Q: The target is an anti-sigma factor antagonist from Bacillota, or possibly one domain of it: MENKIEIIDEKEVVISPVGNIDFSNSQVLKKELLRFLEKGYQKFIIDFSEVESIDSSGLGKILLFHKRIKEKKGKLIIKNVKSNYIKNMFELIHLNKVIEIETELN

The starting nanobody is: QVQLQESGGGLVQAGGSLRLSCAASGSSISGYLTGWYRQAPGKQRELVAVINSGGTNYADSVKGRFTISRDNAKNTVYLQMDSLRPEDTAVYYCNALDLVGDGEDYWGQGTQVTVSS

Predicted complex (target, then binder):
């Protein structure tokens, strides 16, 4: 699985994973996010529109990245969560209290 | 640090039941997202069920057949597996995710479940 990456400008990037964010591929996502953070990017959007599921490893990598970006005074936003499975997972762990989650009428 | 030990796996006929246990040590699991994953031969590891103080979430393939539960006093997570099918055959792994710390997750060694037809 490959992540789609859109560079908005020198400080903002959108990363759009496809399929599952799980133990088999979340390390790649983490490395990509951290690489942009080390290059000085400050605003990160993870677009969940094509994400079907997430497991503990995926959740952990997102939480780790949030901590790292907060240390560099950046911002992480999750957008376009469509999967009811993922909505339920995010509600179960109260992710919105930690990370901004933009919802479009759902 | 959390250490996880699975038990209760084995061989069972289709339509039968098994109960898996995951004993945790080192820290209380009450602050963790805990659950079960499985990996069948030649397939990727997949989520089965997770539980925390707020509730549960299940994979669609096991809804209505599997029940996750947790006993905080025994620091143990359970998976009750009913109406078992041959496609449930897999190594089952217990997992715990620290939601407060650095997002570290911990895995058990796994227990084999084999469902014969």
């Amino acid at each position: 699985m490959e992540n789609k990456i859109e560079i908005i400008d020198e400080k903002e990037v959108v990363i759009s994973p496809v399929g599952n964010i799980d133990f088999s591929n979340s390390q790649v996502l983490k490395k990509e996010l951290l690489r942009f953070l080390e290059k000085g990017y400050q605003k990160f959007i993870i677009d969940f529109s094509e994400v079907e599921s997430i497991d503990s490893s995926g959740l952990g990598k997102i939480l780790l990245f949030h901590k790292r970006i907060k240390e560099k005074k950046g911002k992480l936003i999750i957008k376009n969560v469509k999967s009811n499975y993922i909505k339920n997972m995010f509600e179960l762990i109260h992710l919105n209290k930690v990370i901004e989650i933009e919802t479009e009428l759902n | 640090q959390v250490q996880l030990q699975e038990s209760g796996g084995g061989l069972v006929q289709a339509g039968g039941s098994l109960r898996l246990s995951c004993a945790a040590s080192g820290s209380s699991i009450s602050g963790y997202l805990t659950g079960w994953y499985r990996q069948a031969p030649g397939k990727q590891r997949e989520l089965v069920a997770v539980i925390n103080s707020g509730g549960t979430n299940y994979a669609d393939s096991v809804k209505g057949r599997f029940t996750i539960s947790r006993d905080n006093a025994k620091n143990t997570v359970y998976l009750q597996m009913d109406s078992l099918r041959p496609e449930d055959t897999a190594v089952y792994y217990c997992n715990a995710l620290d939601l407060v710390g650095d997002g570290e997750d911990y895995w058990g060694q796994g227990t084999q479940v084999t469902v014969s037809s």

A: All structures and binding effects here are computed rather than measured, and they could be wrong.

Q: The first step is T56S, numbering sequentially along the chain. Where is it predicted to land relative to the starting design?

A: On par. The binder's Thr56, in CDR2, only grazes the target's Leu92, and serine does the same. The binder's Leu33 loses its contact with Leu92, at no apparent cost. The starting design remains the parent sequence, the best so far, on which the next edit is made.

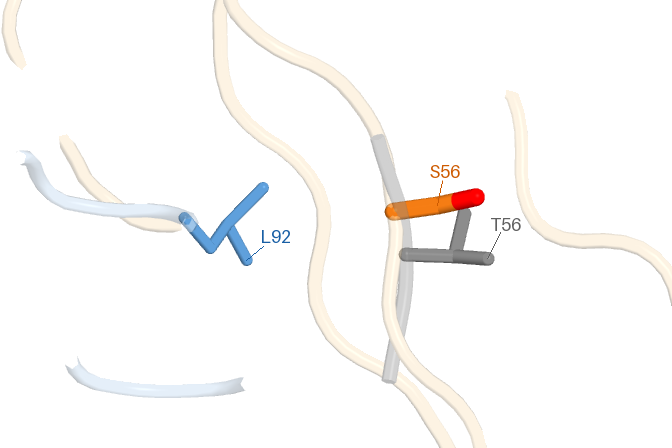
T56S beside the target's Leu92, with the old side chain gray, the new one orange and target residues blue. Here and below, any dashes link polar atoms that lie close in one sampled model; the discussion ignores those that don't recur across predictions.

Q: Can the G103Y variant out-bind the parent sequence?

A: Yes, it is predicted to. Gly103 in CDR3 has no side chain and merely brushes the target's Gly60 and Leu63. Tyrosine lays its ring against the target's helical Leu63 and Leu64, probably covering hydrophobic surface that glycine leaves open. G103Y joins the parent sequence.

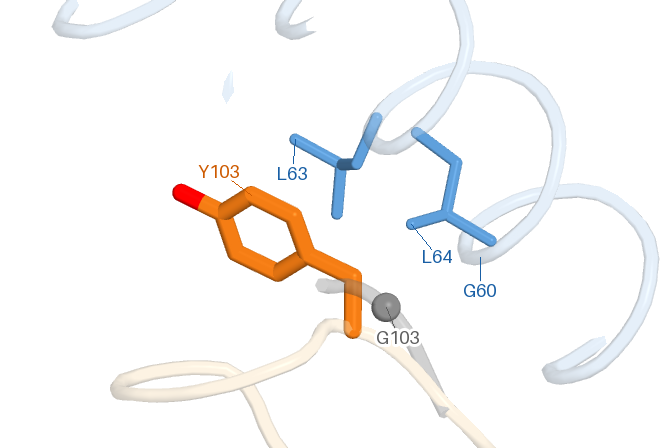
G103Y with the target's Gly60, Leu63 and Leu64.

Q: What does L97S do to complex formation?

A: It is predicted to disfavour it. Leu97 in CDR3 rests against the target's Ser56 and Gly60. Serine trades that packing for a hydrogen bond to Ser56, while the binder's Leu99 gains contact with the target's Leu59. A hydroxyl may be a poor fit in this largely nonpolar spot, since it must shed water to sit there. Leu97 stays.

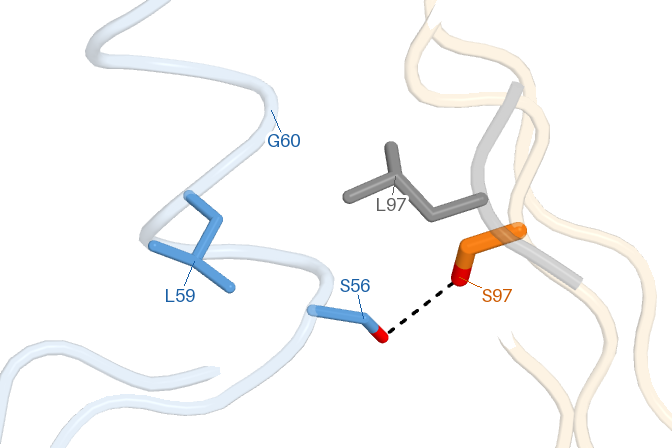
L97S with the target's Ser56, Leu59 and Gly60.

Q: Where does Y58F land against the parent sequence?

A: Level with it, by prediction. With or without its hydroxyl, this CDR2 ring makes only glancing contact with the target's Tyr85, so the hydroxyl seems to add little. The edit is not kept.

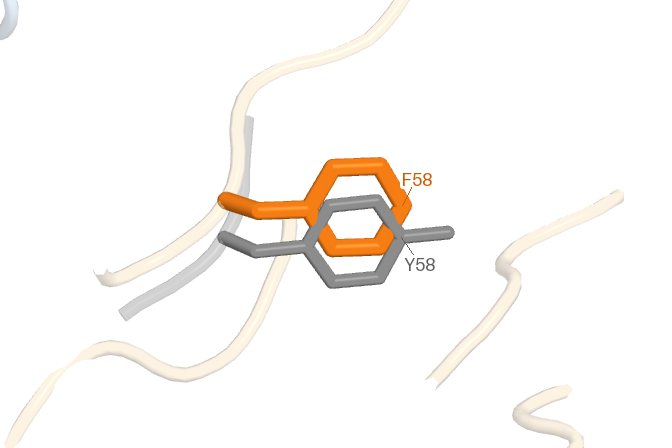
Y58F, with no target residue close enough to be drawn.

Q: Can N95R improve on the parent sequence?

A: No, it is predicted to fall far short. Asn95 in CDR3 hydrogen-bonds to the target's Ser56. With arginine, the nanobody has no reliable modelled placement, so there are no new contacts to interpret. A long, charged side chain plausibly cannot fit where the compact amide does. Asn95 stays.

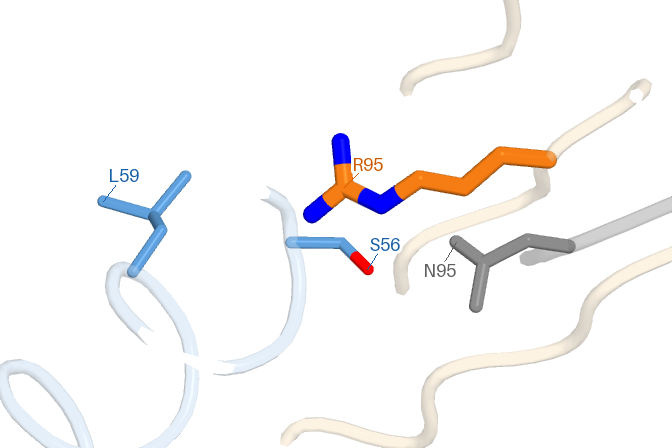
N95R with the target's Ser56 and Leu59.

Q: How does L97G affect complex formation?

A: It is predicted to leave it about unchanged. Glycine gives up leucine's packing against the target's Ser56 and Gly60, keeping just a light touch on Ser56, and the binder's Tyr37 loses its hydrogen bond to that residue's backbone. However, the binder's Leu99 now reaches the target's Leu59 and Leu63, which may compensate. Lost bulk alone therefore cannot explain the serine result. The parent sequence keeps Leu97.

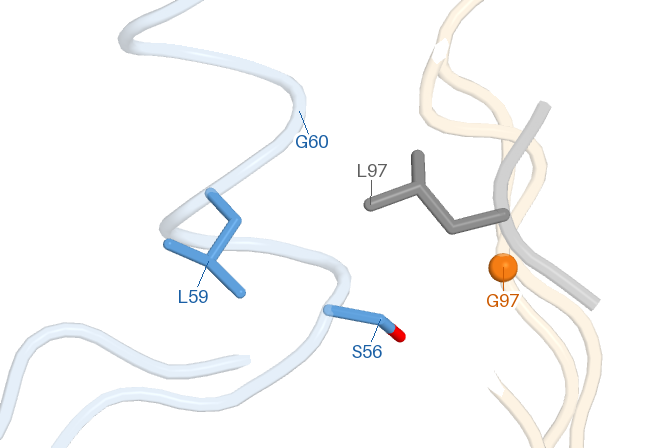
L97G with the target's Ser56, Leu59 and Gly60.

Q: Where does the L99R variant land?

A: Below the parent sequence in the predictions. Leu99 in CDR3 sits against the target's Ile93. Arginine keeps that contact and adds a hydrogen bond to the Ile93 backbone, but the bond probably does not repay the cost of bringing a charge onto a hydrophobic patch. Leu99 stays.

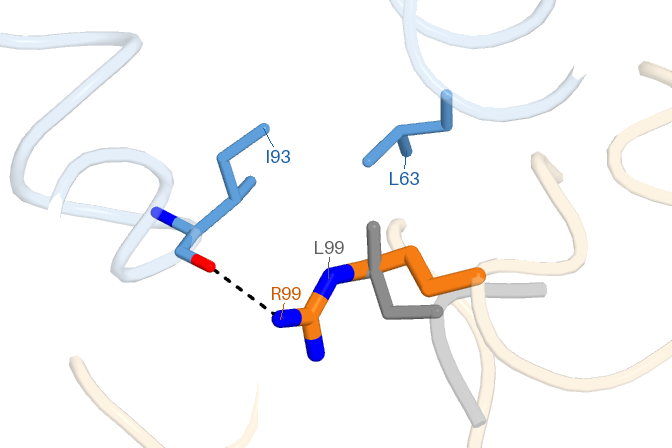
L99R with the target's Leu63 and Ile93.

Q: Can D105Y out-bind the parent sequence?

A: No, its predicted binding is far weaker. Asp105 in CDR3 lies against the target's Ser57, and in the starting model it hydrogen-bonds to Ser56 and Ser57. Tyrosine still contacts Ser57 and hydrogen-bonds to the target's Lys61, while the binder's Asp102 gains a salt bridge with the target's Lys67. These gains do not explain the drop, though a small carboxylate may suit the serines better than a bulky ring. Asp105 stays.

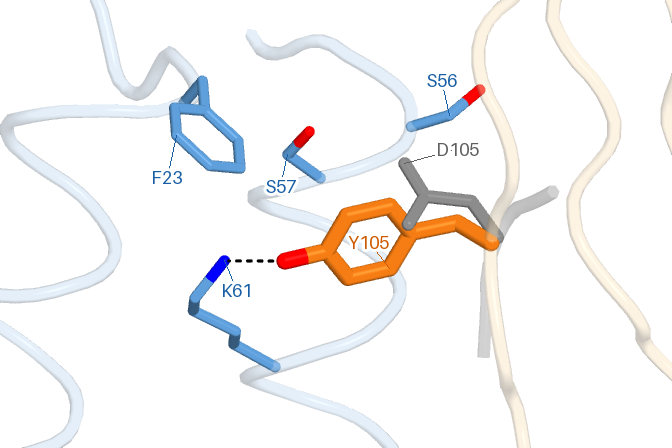
D105Y with the target's Phe23, Ser56, Ser57 and Lys61.

Q: What is the predicted effect of T56M on complex formation?

A: Essentially none. Methionine is longer and more hydrophobic than threonine, yet it too only skims the target's Leu92. This CDR2 position appears too peripheral to profit, and the edit is dropped.

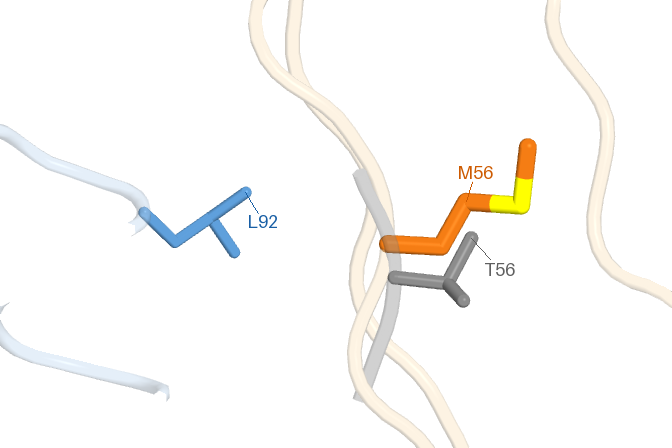
T56M beside the target's Leu92.

Q: Where does D102M sit relative to the parent sequence?

A: About even, as modelled. Asp102 in CDR3 brushes the target's Leu64, and methionine brushes Lys67 instead. Since the charge can go without apparent penalty, the salt bridge to Lys67 seen in some models seems dispensable. The parent sequence is unchanged.

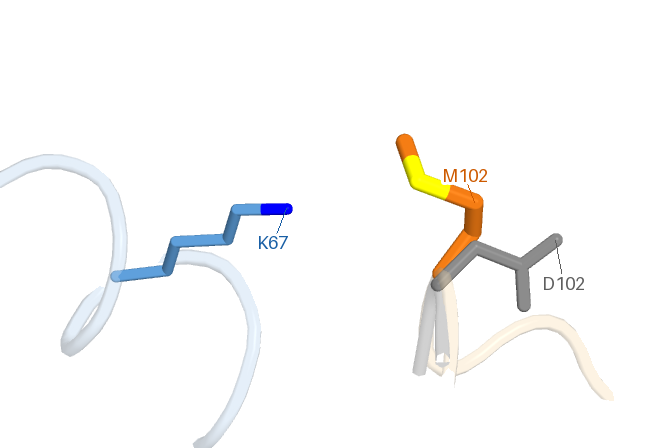
D102M beside the target's Lys67.

Q: Can G54A beat the parent sequence?

A: No, the prediction is a tie. Gly54 in CDR2 has faint contact with the target's Leu92, and alanine adds an equally faint one with His94. The methyl group probably buries too little surface to matter, and it is not carried forward.

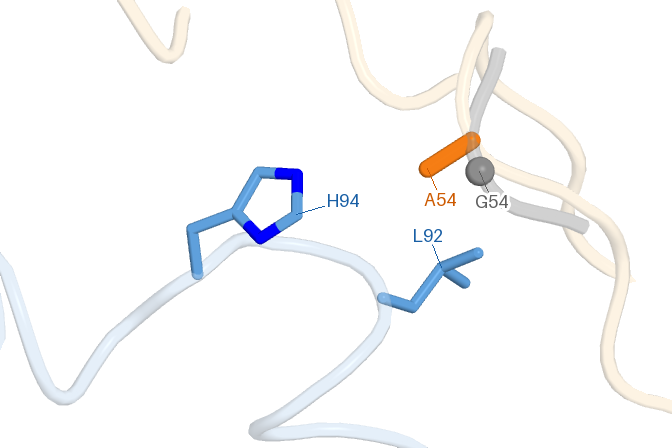
G54A with the target's Leu92 and His94.

Q: How does Y103L bear on complex formation?

A: It is predicted to make little difference. Leucine nestles against the target's Leu63 and Leu64 just as tyrosine does. This suggests that the gain over glycine comes from hydrophobic bulk, with no special need for a ring or hydroxyl. Tyr103 stays.

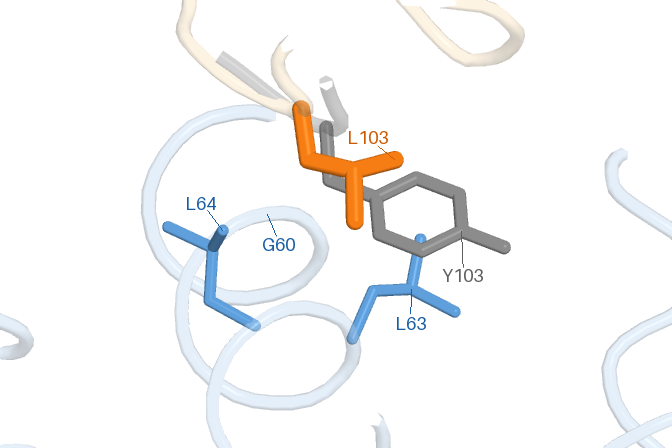
Y103L with the target's Gly60, Leu63 and Leu64.

Q: Where does the N57L variant land?

A: Above the parent sequence, by prediction. Asn57 in CDR2 lies against the target's Tyr85 and hydrogen-bonds to its backbone. Leucine gives up that bond but fits against Tyr85, Asn88 and Met89. Wider nonpolar contact along this target helix likely outweighs the lost bond. N57L is carried forward alongside G103Y.

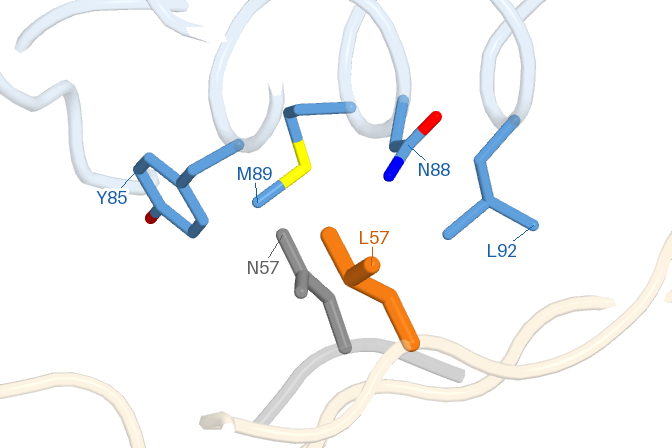
N57L with the target's Tyr85, Asn88, Met89 and Leu92.

Q: Can G101D out-bind this new parent sequence?

A: No, they are predicted to tie. Gly101 in CDR3 has no consistent contact with the target, and aspartate only just reaches the target's Lys67. The charges are complementary, but so loose an encounter is probably worth little in water. Gly101 stays.

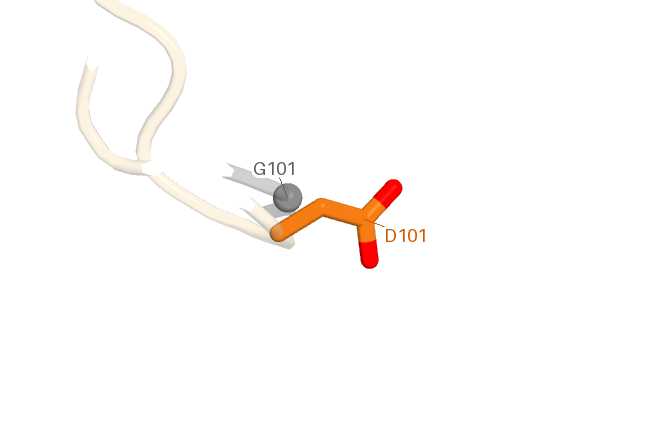
G101D, with no target residue near enough to be drawn.

Q: What does T56S do to complex formation now that Leu57 is its neighbour?

A: Again it is predicted to leave it much the same. Serine, like threonine, grazes the target's Leu92. Elsewhere, the binder's Tyr103 gains contact with the target's Leu64 and Lys67, and the binder's Gln44 loses a hydrogen bond to the target's Asn20, with no clear net effect. Thr56 stays.

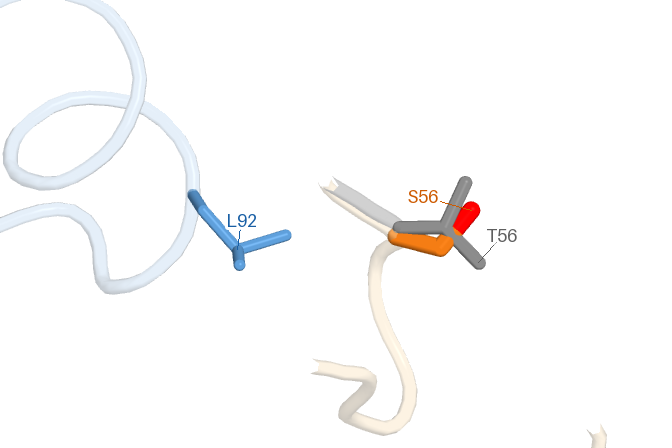
T56S in the Leu57 background, beside the target's Leu92.

Q: Where does S53G land relative to the parent sequence?

A: On par, as computed. Neither serine nor glycine at this CDR2 position makes lasting contact with the target, so there seems little to gain or lose. The edit is not kept.

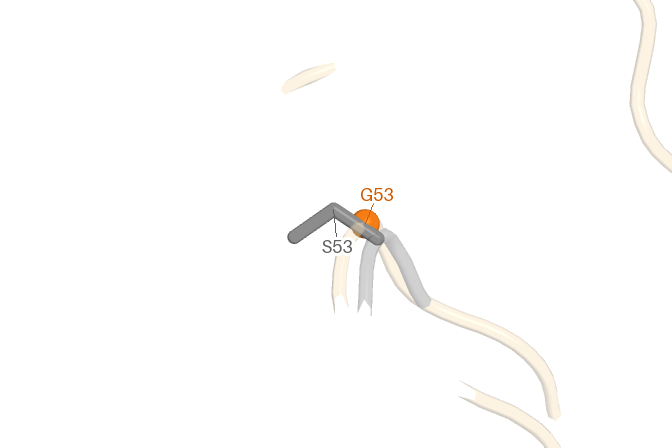
S53G, with no target residue close enough to be shown.

Q: Can L97F out-bind the parent sequence?

A: No, it is predicted to fall short. In this parent sequence, Leu97 rests against the target's Ser56 and Leu59. Phenylalanine extends that to Gly60 and Leu63, and the binder's Tyr103 gains contact with the target's Leu64. But the binder's framework-adjacent Val50, in CDR2, loses contact with the target's Met89. The larger ring may shift the nanobody and loosen its fit elsewhere. Leu97 stays.

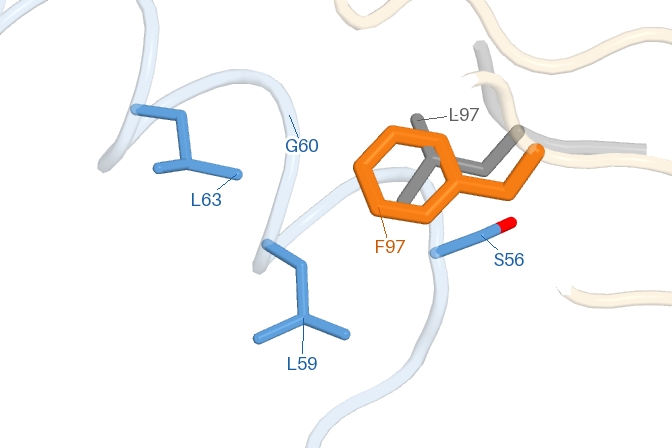
L97F with the target's Ser56, Leu59, Gly60 and Leu63.

Q: Which design is best overall?

A: The N57L/G103Y variant, which is predicted to bind far better than the starting design and has a confidently modelled interface. Its sequence is: QVQLQESGGGLVQAGGSLRLSCAASGSSISGYLTGWYRQAPGKQRELVAVINSGGTLYADSVKGRFTISRDNAKNTVYLQMDSLRPEDTAVYYCNALDLVGDYEDYWGQGTQVTVSS

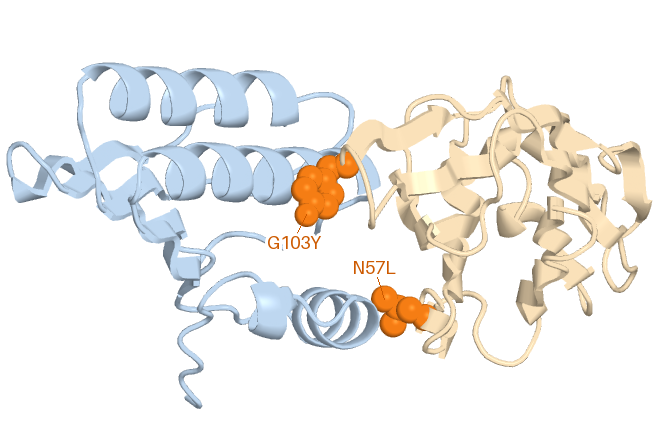
The whole final complex, with the target pale blue, the binder pale orange and the side chains changed by N57L/G103Y as orange spheres.

Q: What does this target want from a binder?

A: The predictions favour hydrophobic cover for its helices. On one side, the binder's Leu57 meets the target's Tyr85, Asn88 and Met89, and leucine does better there than asparagine. On the other, binder position 103 wants a sizeable side chain, tyrosine or leucine, by the target's Leu63. Leu99 suits the target's Ile93. Position 97, by the target's Ser56 and Leu59, accepts leucine or glycine but fares worse with serine or phenylalanine.

The target's Ser56 and Ser57 appear to want compact polar partners, which the binder supplies as Asn95 and Asp105. Replacing these with arginine and tyrosine, respectively, brings the largest predicted losses.

Other modelled contacts are untested by edits. The binder's Leu33, Val50 and Asn52 cover the target's Met89, Leu92 and Ile93 between them. From the framework, Leu47 meets Tyr85, Tyr37 meets Asp55 and the Ser56 backbone, and Gln44 hydrogen-bonds to Asn20.

The edits tried at peripheral binder positions 53, 54, 56, 58, 101 and 102 change little. The predictions argue against bulk beside the target's serines, against charge next to its Ile93, and against judging an edit by added hydrogen bonds or contacts alone.